Editing a minibinder against heat shock protein HslJ

The site considered here on HslJ, a heat shock protein from Pseudomonadota, is chemically mixed. Its strands, helix and loops place nonpolar side chains close to acidic and basic ones, so a binder has to cover greasy surface without stranding polar groups away from water. All structures and changes in binding described here are a computer model's predictions, not experimental observations.

Target sequence, which may be one domain of the protein: MMTDAGRLTRWLLIAVPVPGISWAAALSADRAAQRVPLMGQVWVLRDLQNDRVARSRPEAATIAFFKGHVIAGTVSCNSVGGRELTWTAKTSSSGTFSHDASQATIMTVVGCPKVEALRLGGRFWEMMKTASAWSIAGATLTISFSDRTTASLMPAPIGTPHDSRRNGR

Starting minibinder, 71 residues: MIRIHYRMREPEGRLTPDSVFRAKERVSEEFEVLNGIAVIAPDRRTAVLHLRVRDRAGEVRRAVVSLTAED

Modelled complex:
């Protein structure tokens, strides 16, 4: 009754570590080869239909992609969302959009002081009604529209280390 | 509660986010718009804005603004 060695041995055998943790790390390393992933970023509008005016107005529009095929974004200081527009990946760096005309568009209505940013962001989200495809090359997201024009977007500046987690609005 | 209806002349008779912001600017001629939400119906021919506004007496009121698109 004083010999706990057998109990300790049985107890230690139950606590065997799982070597499969290295499998999860290997999968993470494979995904890290993609320099800028679609999800986990806030994408800031830079060019719209070859018009670079958005570069001087980075607050005009943003877009972000979430699990469950969800898209949300901004028009200046207002939020825009709903399930009218959803995304699909073909690869880690390319994919398409789907449009559901039976869904409403929901947005905030707050007075924005920068009228030109509001108008430019409104134009971007209007074009998104015809968005057909997305692709990522390096740090640039390109969205293609049905009229064969594009928008290009870049990740938000460094200083938001958990971008995917701050989109809880 | 304040109820407002606007008929909006829009390209192709379709309301857009820009239509909503222009309607808010029209409301701003009479009230100070504090905040709100808007819902554009799937057919894009109607929308509703649910706003909190401040009137000239300084009182915060709720306003419901109904939009209808026209060609």

Each round edits the best design so far, called the parent, and is compared with it. Edits always refer to the binder. The starting design cannot be placed reliably on the target, so its contacts are unknown.

Round 1. F21Q/I37V replaces Phe21 in the binder's first helix and Ile37 in its second strand, neither of which has known contacts. For this binder, the pair is predicted to hinder binding, and the parent stays. The variant has no reliable placement either. Both edits remove nonpolar surface, a possible cost, but there are no contacts to explain the result.

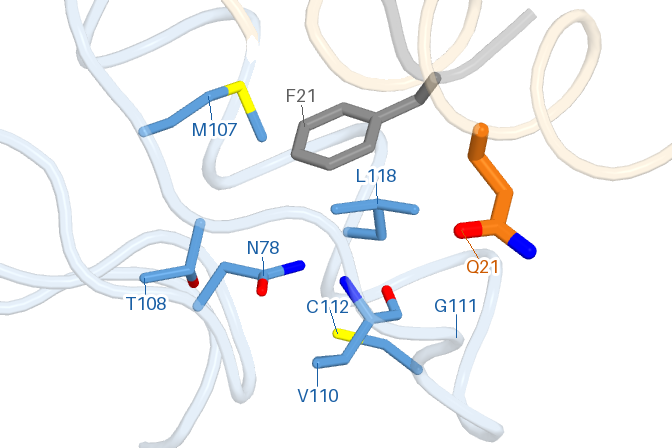
F21Q near target Asn78, Met107, Thr108 and Leu118, with the old side chain in gray, the new one in orange and target residues in blue. The close-ups each come from a single predicted structure, whose polar contacts are dashed; the description keeps to bonds found in a majority of the models.

Round 2. F21L exchanges the same helical phenylalanine, still without known partners, for leucine. The modelled interaction is essentially undisturbed, and the edit is not kept. The binder's position remains uncertain, so a smaller nonpolar side chain here is apparently tolerated but does not by itself settle the complex.

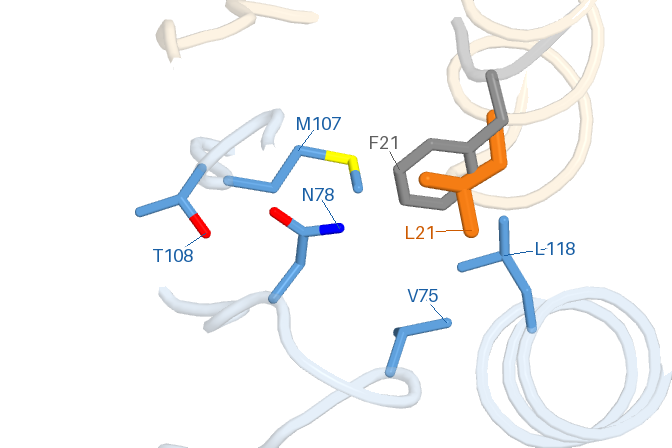
F21L with target Val75, Asn78, Met107, Thr108 and Leu118.

Round 3. T16S/F21L combines that leucine with an edit at Thr16, in the loop before the first helix; neither old residue has a defined contact. After these edits, the binder is predicted to hold the target more tightly than the parent does, and both are carried forward. A credible complex now appears. Binder Ser16 hydrogen-bonds to target Glu126, while Leu21 nestles against target Val75, Met107 and Leu118, a nonpolar patch suited to an aliphatic side chain. Since F21L alone was neutral, T16S appears to make the difference, although it may need Leu21 alongside it. Serine keeps threonine's hydroxyl without the methyl group, which may ease its approach to the carboxylate.

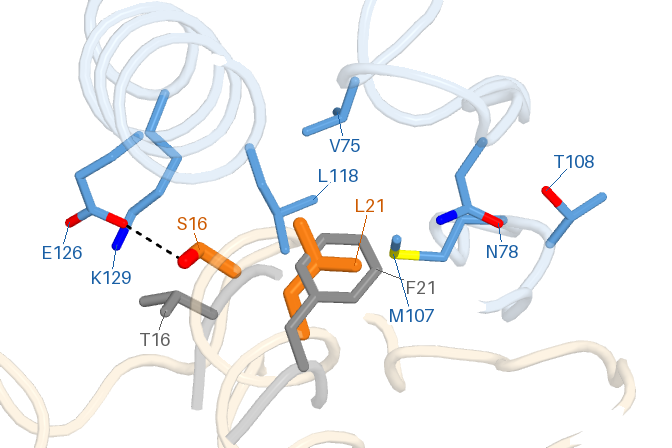
T16S/F21L with target Val75, Met107, Leu118, Glu126 and Lys129.

Round 4. Consider D18N/E32Q, which turns two acids into amides. Binder Asp18, in the first helix, rests against target Gly122, and Glu32, in the second strand, makes no lasting contact. Relative to the parent, predicted affinity is raised, and both edits are kept. Asn18 still rests on Gly122, and Gln32 stays out of the interface. Removing a negative charge near target Glu126 could relieve repulsion, but the two edits are not tested separately.

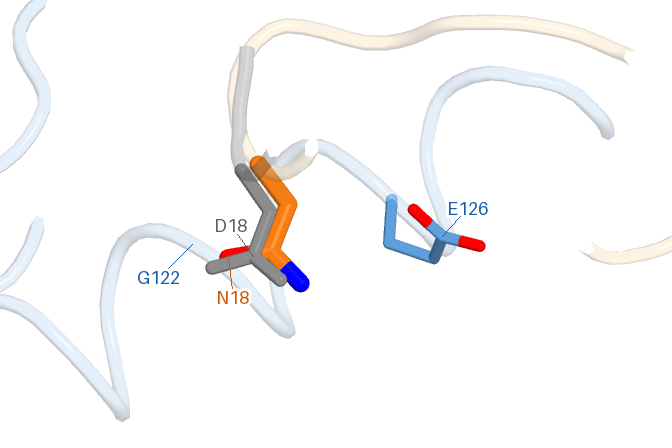
D18N with target Gly122 and Glu126.

Round 5. E12D shortens Glu12, a binder loop residue with no persistent target partner. The computed binding verdict is much worsened, and the parent is retained. The variant can no longer be positioned with confidence. The charge is unchanged and no contact of Glu12 is at stake, so the contacts leave this large loss unexplained.

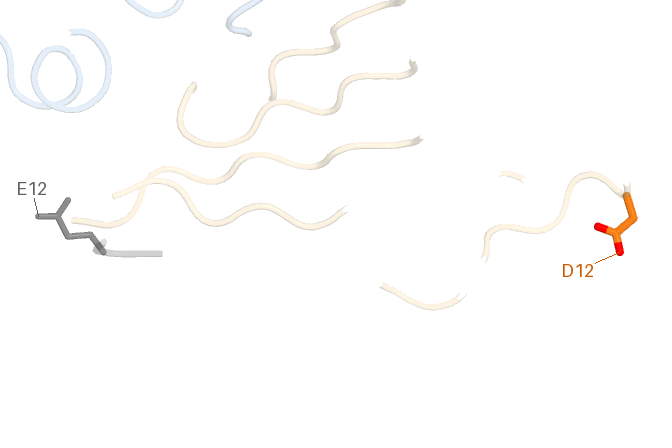
E12D, with the variant laid onto the earlier design's pose and no target residue close enough to draw.

Round 6. L21D/N35L/D43N/L51H alters four parts of the binder. Leu21 lies against target Met107 and Leu118, Asn35 in the second strand brushes Val109 and Val110, Asp43 in a loop grazes Ala101, and Leu51 in the third strand leans on Val109. Together, the edits are predicted to hinder binding severely and are discarded. No dependable complex remains. Putting a carboxylate and a polar ring where leucines covered nonpolar surface is a likely cost, though no single edit can be blamed.

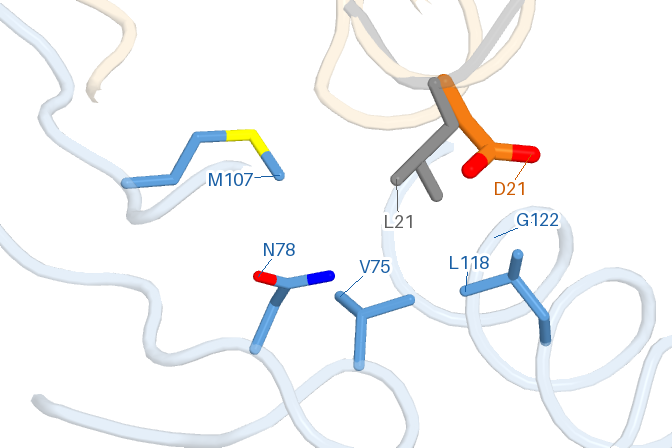
L21D near target Val75, Met107 and Leu118, with the variant laid onto the earlier design's pose.

Round 7. N35V/I40Q edits the binder's second strand. Asn35 only skims target Val109 and Val110, whereas Ile40 forms a backbone-to-backbone hydrogen bond with target Thr105 and lays its side chain against that residue. Due to this pair, the predicted interaction is badly undermined, and the parent stays. The binder's placement becomes uncertain. Glutamine is more polar than isoleucine and less inclined to form a strand, which could weaken the pairing, but N35V may also contribute.

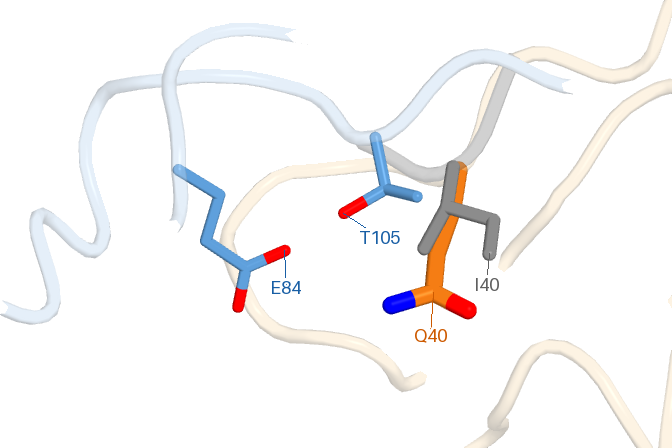
I40Q with target Glu84 and Thr105.

Round 8. D43S removes the charge of binder Asp43, a loop residue in marginal contact with target Ala101. After this edit, the binder is expected to hold on about as tightly as the parent, which is retained. Ser43 makes the same slight contact, suggesting that the carboxylate contributes little in this design.

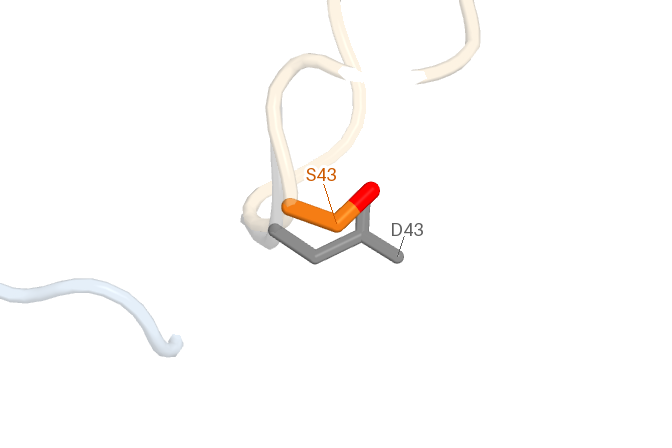
D43S, with no target residue close enough to draw.

Round 9. Consider L15W/S16A/L34M/A38D. In the binder's loop, Leu15 grazes target Lys129, and Ser16 hydrogen-bonds to Glu126 while lying against both Glu126 and Lys129. In the second strand, Leu34 brushes target Val110, and Ala38 pairs its backbone with that of Met107. Predicted affinity is sharply lowered relative to the parent, and none of the edits is kept. The model finds no convincing arrangement. Alanine cannot supply the serine's hydroxyl, and aspartate is a poor strand former that brings charge near nonpolar Met107. Either could matter, as could the other two edits.

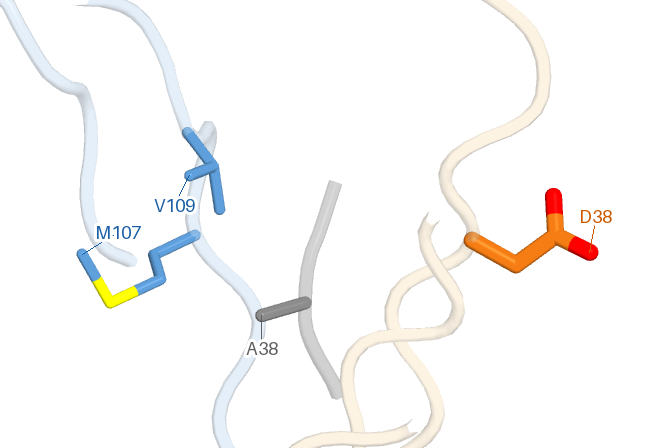
A38D near target Met107 and Val109, with the variant laid onto the earlier design's pose.

Round 10. I40V trims one carbon from binder Ile40, which meets target Thr105 through both backbone and side chain. The predicted verdict on binding is much worsened, and the edit is dropped. The complex is no longer well defined. Valine is nonpolar, suits strands and has the same backbone groups, so the loss suggests that isoleucine's extra reach matters, either against Thr105 or within the binder's own fold.

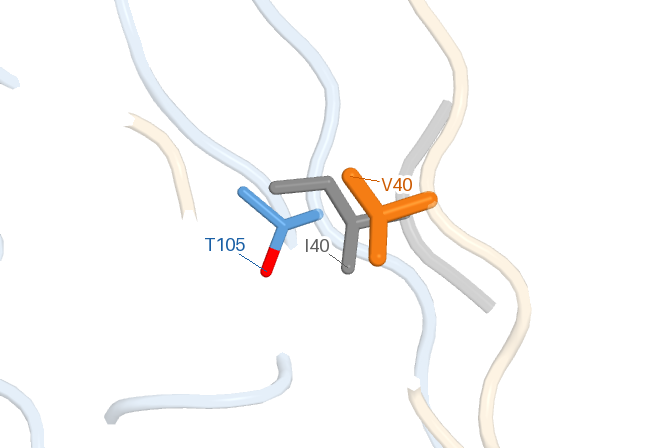
I40V with target Thr105.

Round 11. I40H puts an imidazole ring in place of the same isoleucine beside target Thr105. For this binder, the edit is predicted to hinder binding greatly, and Ile40 stays. Again there is no trustworthy placement. Histidine has bulk but is flat and polar. Taken with the glutamine and valine variants, this points to a need for both the shape and the nonpolar character of isoleucine.

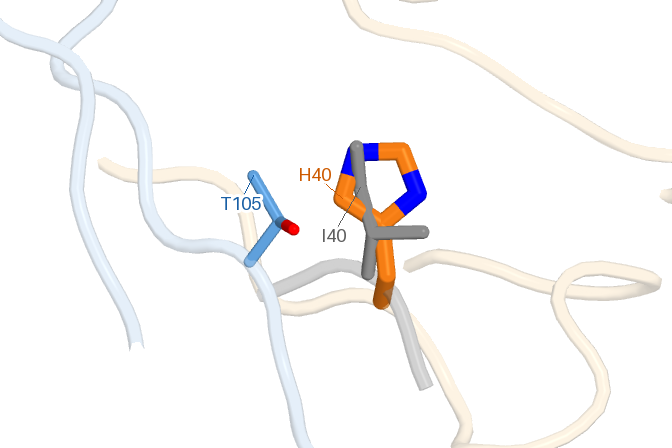
I40H with target Thr105.

Round 12. R44F replaces Arg44, which forms a salt bridge with target Glu84 from the loop after the binder's second strand. Due to this edit, the modelled interaction is reinforced, and the variant becomes the parent. Phe44 lies against target Glu84 and Lys129, while binder Pro42 loses its contact with target Ala104. The salt bridge is evidently dispensable, perhaps because it is exposed to water or because arginine also brings positive charge toward Lys129. The gain need not come from the ring itself.

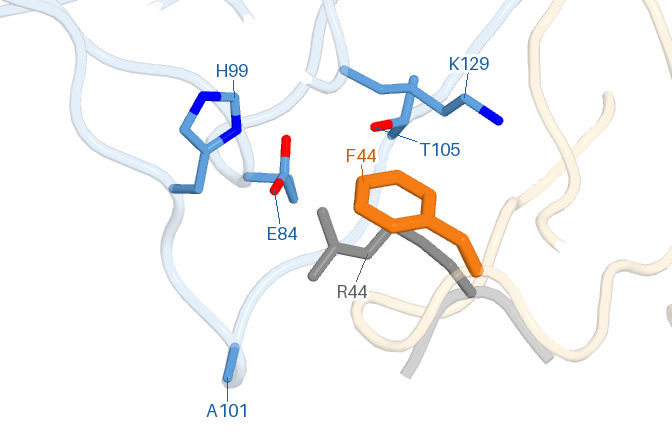
R44F with target Glu84, His99, Ala101, Thr105 and Lys129.

Round 13. R62E reverses the charge of Arg62, in the binder's fourth strand, which has no regular contact with the target. After this edit, the binder is predicted to hold on more loosely than the parent, so arginine is retained. Glu62 makes no lasting contact either. An effect on overall charge or on the fold is possible, but the interface offers no explanation.

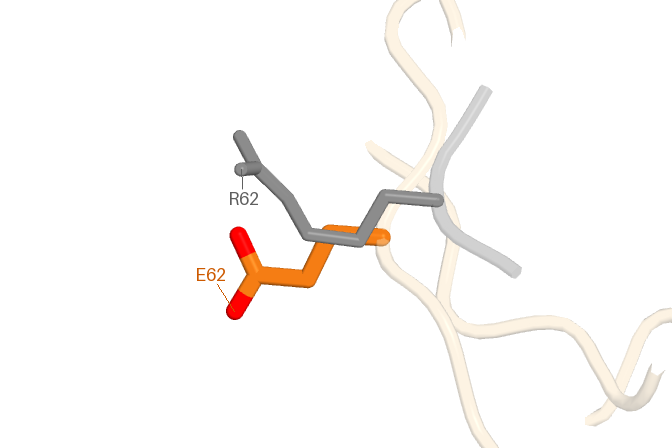
R62E, with no target residue close enough to draw.

Round 14. Consider F44G, which removes the binder's ring from its place against target Glu84 and Lys129. Relative to the parent, computed affinity is greatly raised, and the edit is carried forward. Gly44 has no persistent target contact, yet it outperforms phenylalanine, which outperformed arginine. Neither side chain's contacts therefore seem necessary. Glycine may let the loop adopt a better backbone shape, or simply clear room for neighboring residues.

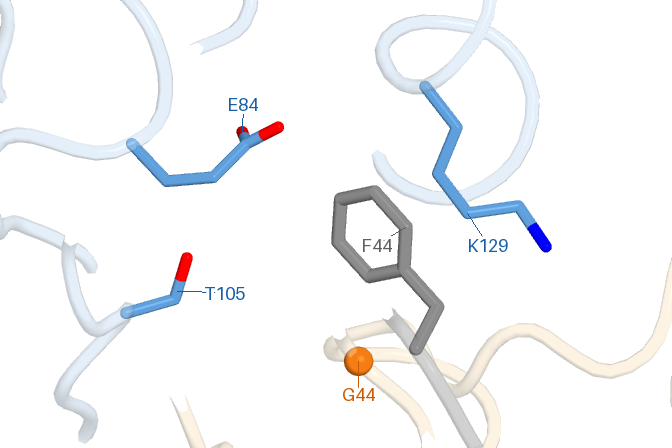
F44G with target Glu84, Thr105 and Lys129.

Round 15. V39Y/I40E changes adjacent residues in the binder's second strand. Val39 lightly contacts target Ala104, Thr105 and Ile106, and Ile40 retains its backbone bond and side-chain contact with Thr105. The modelled binding verdict is much worsened, and both edits are rejected. The variant cannot be placed reliably. A charged residue at position 40 fits the pattern of earlier losses there, although the bulky tyrosine may add to the damage.

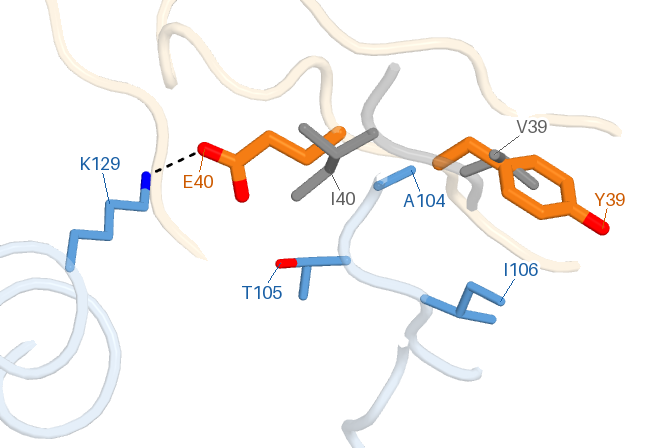
V39Y/I40E with target Ala104, Thr105, Ile106 and Lys129.

Round 16. I4R/R9P/E12D/D43E edits binder Ile4 and Arg9 in the first strand and Glu12 in a loop, none with a stable target contact, along with Asp43, which grazes target Ala101. For this binder, the set is predicted to help binding, and all four edits are kept. Arg4 and Pro9 remain out of contact, while Glu43 forms a backbone-to-backbone hydrogen bond with Ala101. Binder Asp12 and Glu10 now form salt bridges with target Lys129, though both also approach the like-charged Glu126. Binder Arg14 gains a hydrogen bond to the backbone of Lys129, and Asn18 loses one it had made to Glu126. Proline may reshape the loop so that its acids reach the lysine, but no edit is isolated. E12D alone caused a large predicted loss in round 5, so its effect appears to depend on the surrounding sequence.

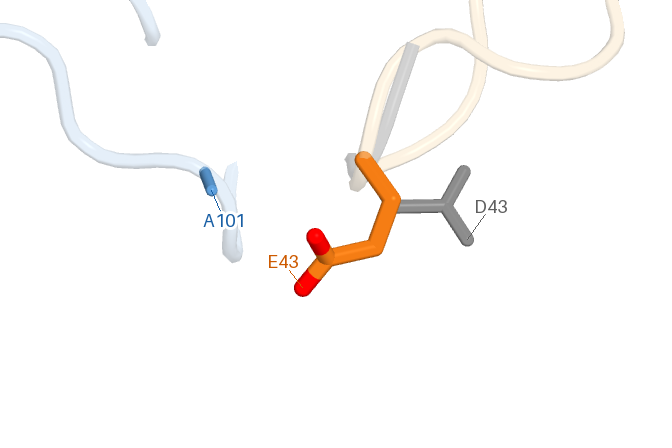
D43E with target Ala101.

Round 17. D12E/S16A lengthens binder Asp12, which bridges to target Lys129 near Glu126, and removes the hydroxyl of Ser16, which hydrogen-bonds to Glu126 and lies against both residues. Due to these edits, the predicted interaction is severely undermined, and the parent stands. No well-defined complex survives. Earlier parents tolerated Glu12, and S16A also featured in the loss in round 9, so the missing hydroxyl is a reasonable suspect. However, S16A is never tested alone, and the present loop may require the shorter acid.

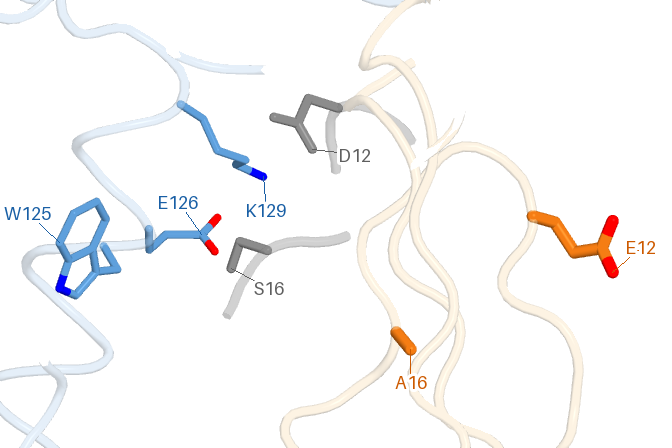
D12E/S16A near target Trp125, Glu126 and Lys129, with the variant laid onto the earlier design's pose.

The best design overall comes from round 16 and carries I4R/R9P/E12D/T16S/D18N/F21L/E32Q/D43E/R44G. It is predicted to bind far better than the start, with a confidently modelled interface.

Final sequence: MIRRHYRMPEPDGRLSPNSVLRAKERVSEEFQVLNGIAVIAPEGRTAVLHLRVRDRAGEVRRAVVSLTAED

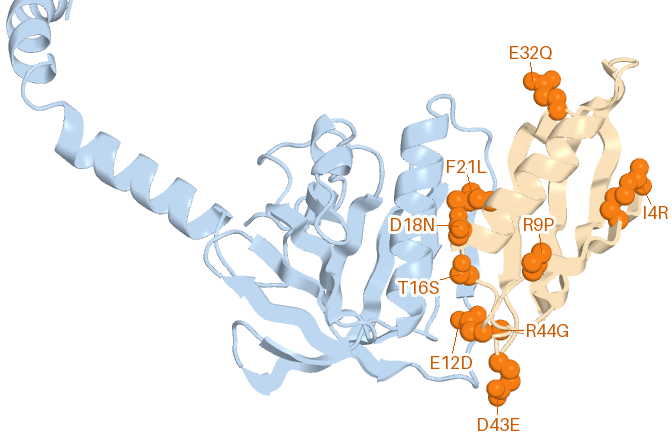
The whole final complex, with the target in pale blue, the binder in pale orange and side chains that differ from the start as orange spheres.

For this target, the predictions favor a binder that pairs a strand with the target's exposed backbone. Binder Gly36, Ala38 and Ile40 hydrogen-bond to target Val109, Met107 and Thr105, respectively, and Glu43 continues the backbone contact to Ala101. Position 40 favors isoleucine over every alternative tried, even valine. Beside the strand, the modelled interface uses nonpolar side chains: binder Leu21 against target Val75, Met107 and Leu118, Pro17 against Val80, Met107 and Trp125, Val20 against Met107, and Leu51 against Val109.

At the charged end of the site, the predictions favor a small hydroxyl side chain at binder position 16 for target Glu126. In the final loop, acids at positions 10 and 12 meet target Lys129 and Arg14 meets target Glu84, although their individual benefits are not established. Position 44 does best as glycine. The changes to avoid are polar or charged replacements at positions 21, 40 and 51, an acid at 38 and loss of the hydroxyl at 16, bearing in mind that, apart from position 40, this evidence comes from combined edits. Residues outside the interface also warrant care, since reversing the charge at position 62 lowers predicted binding.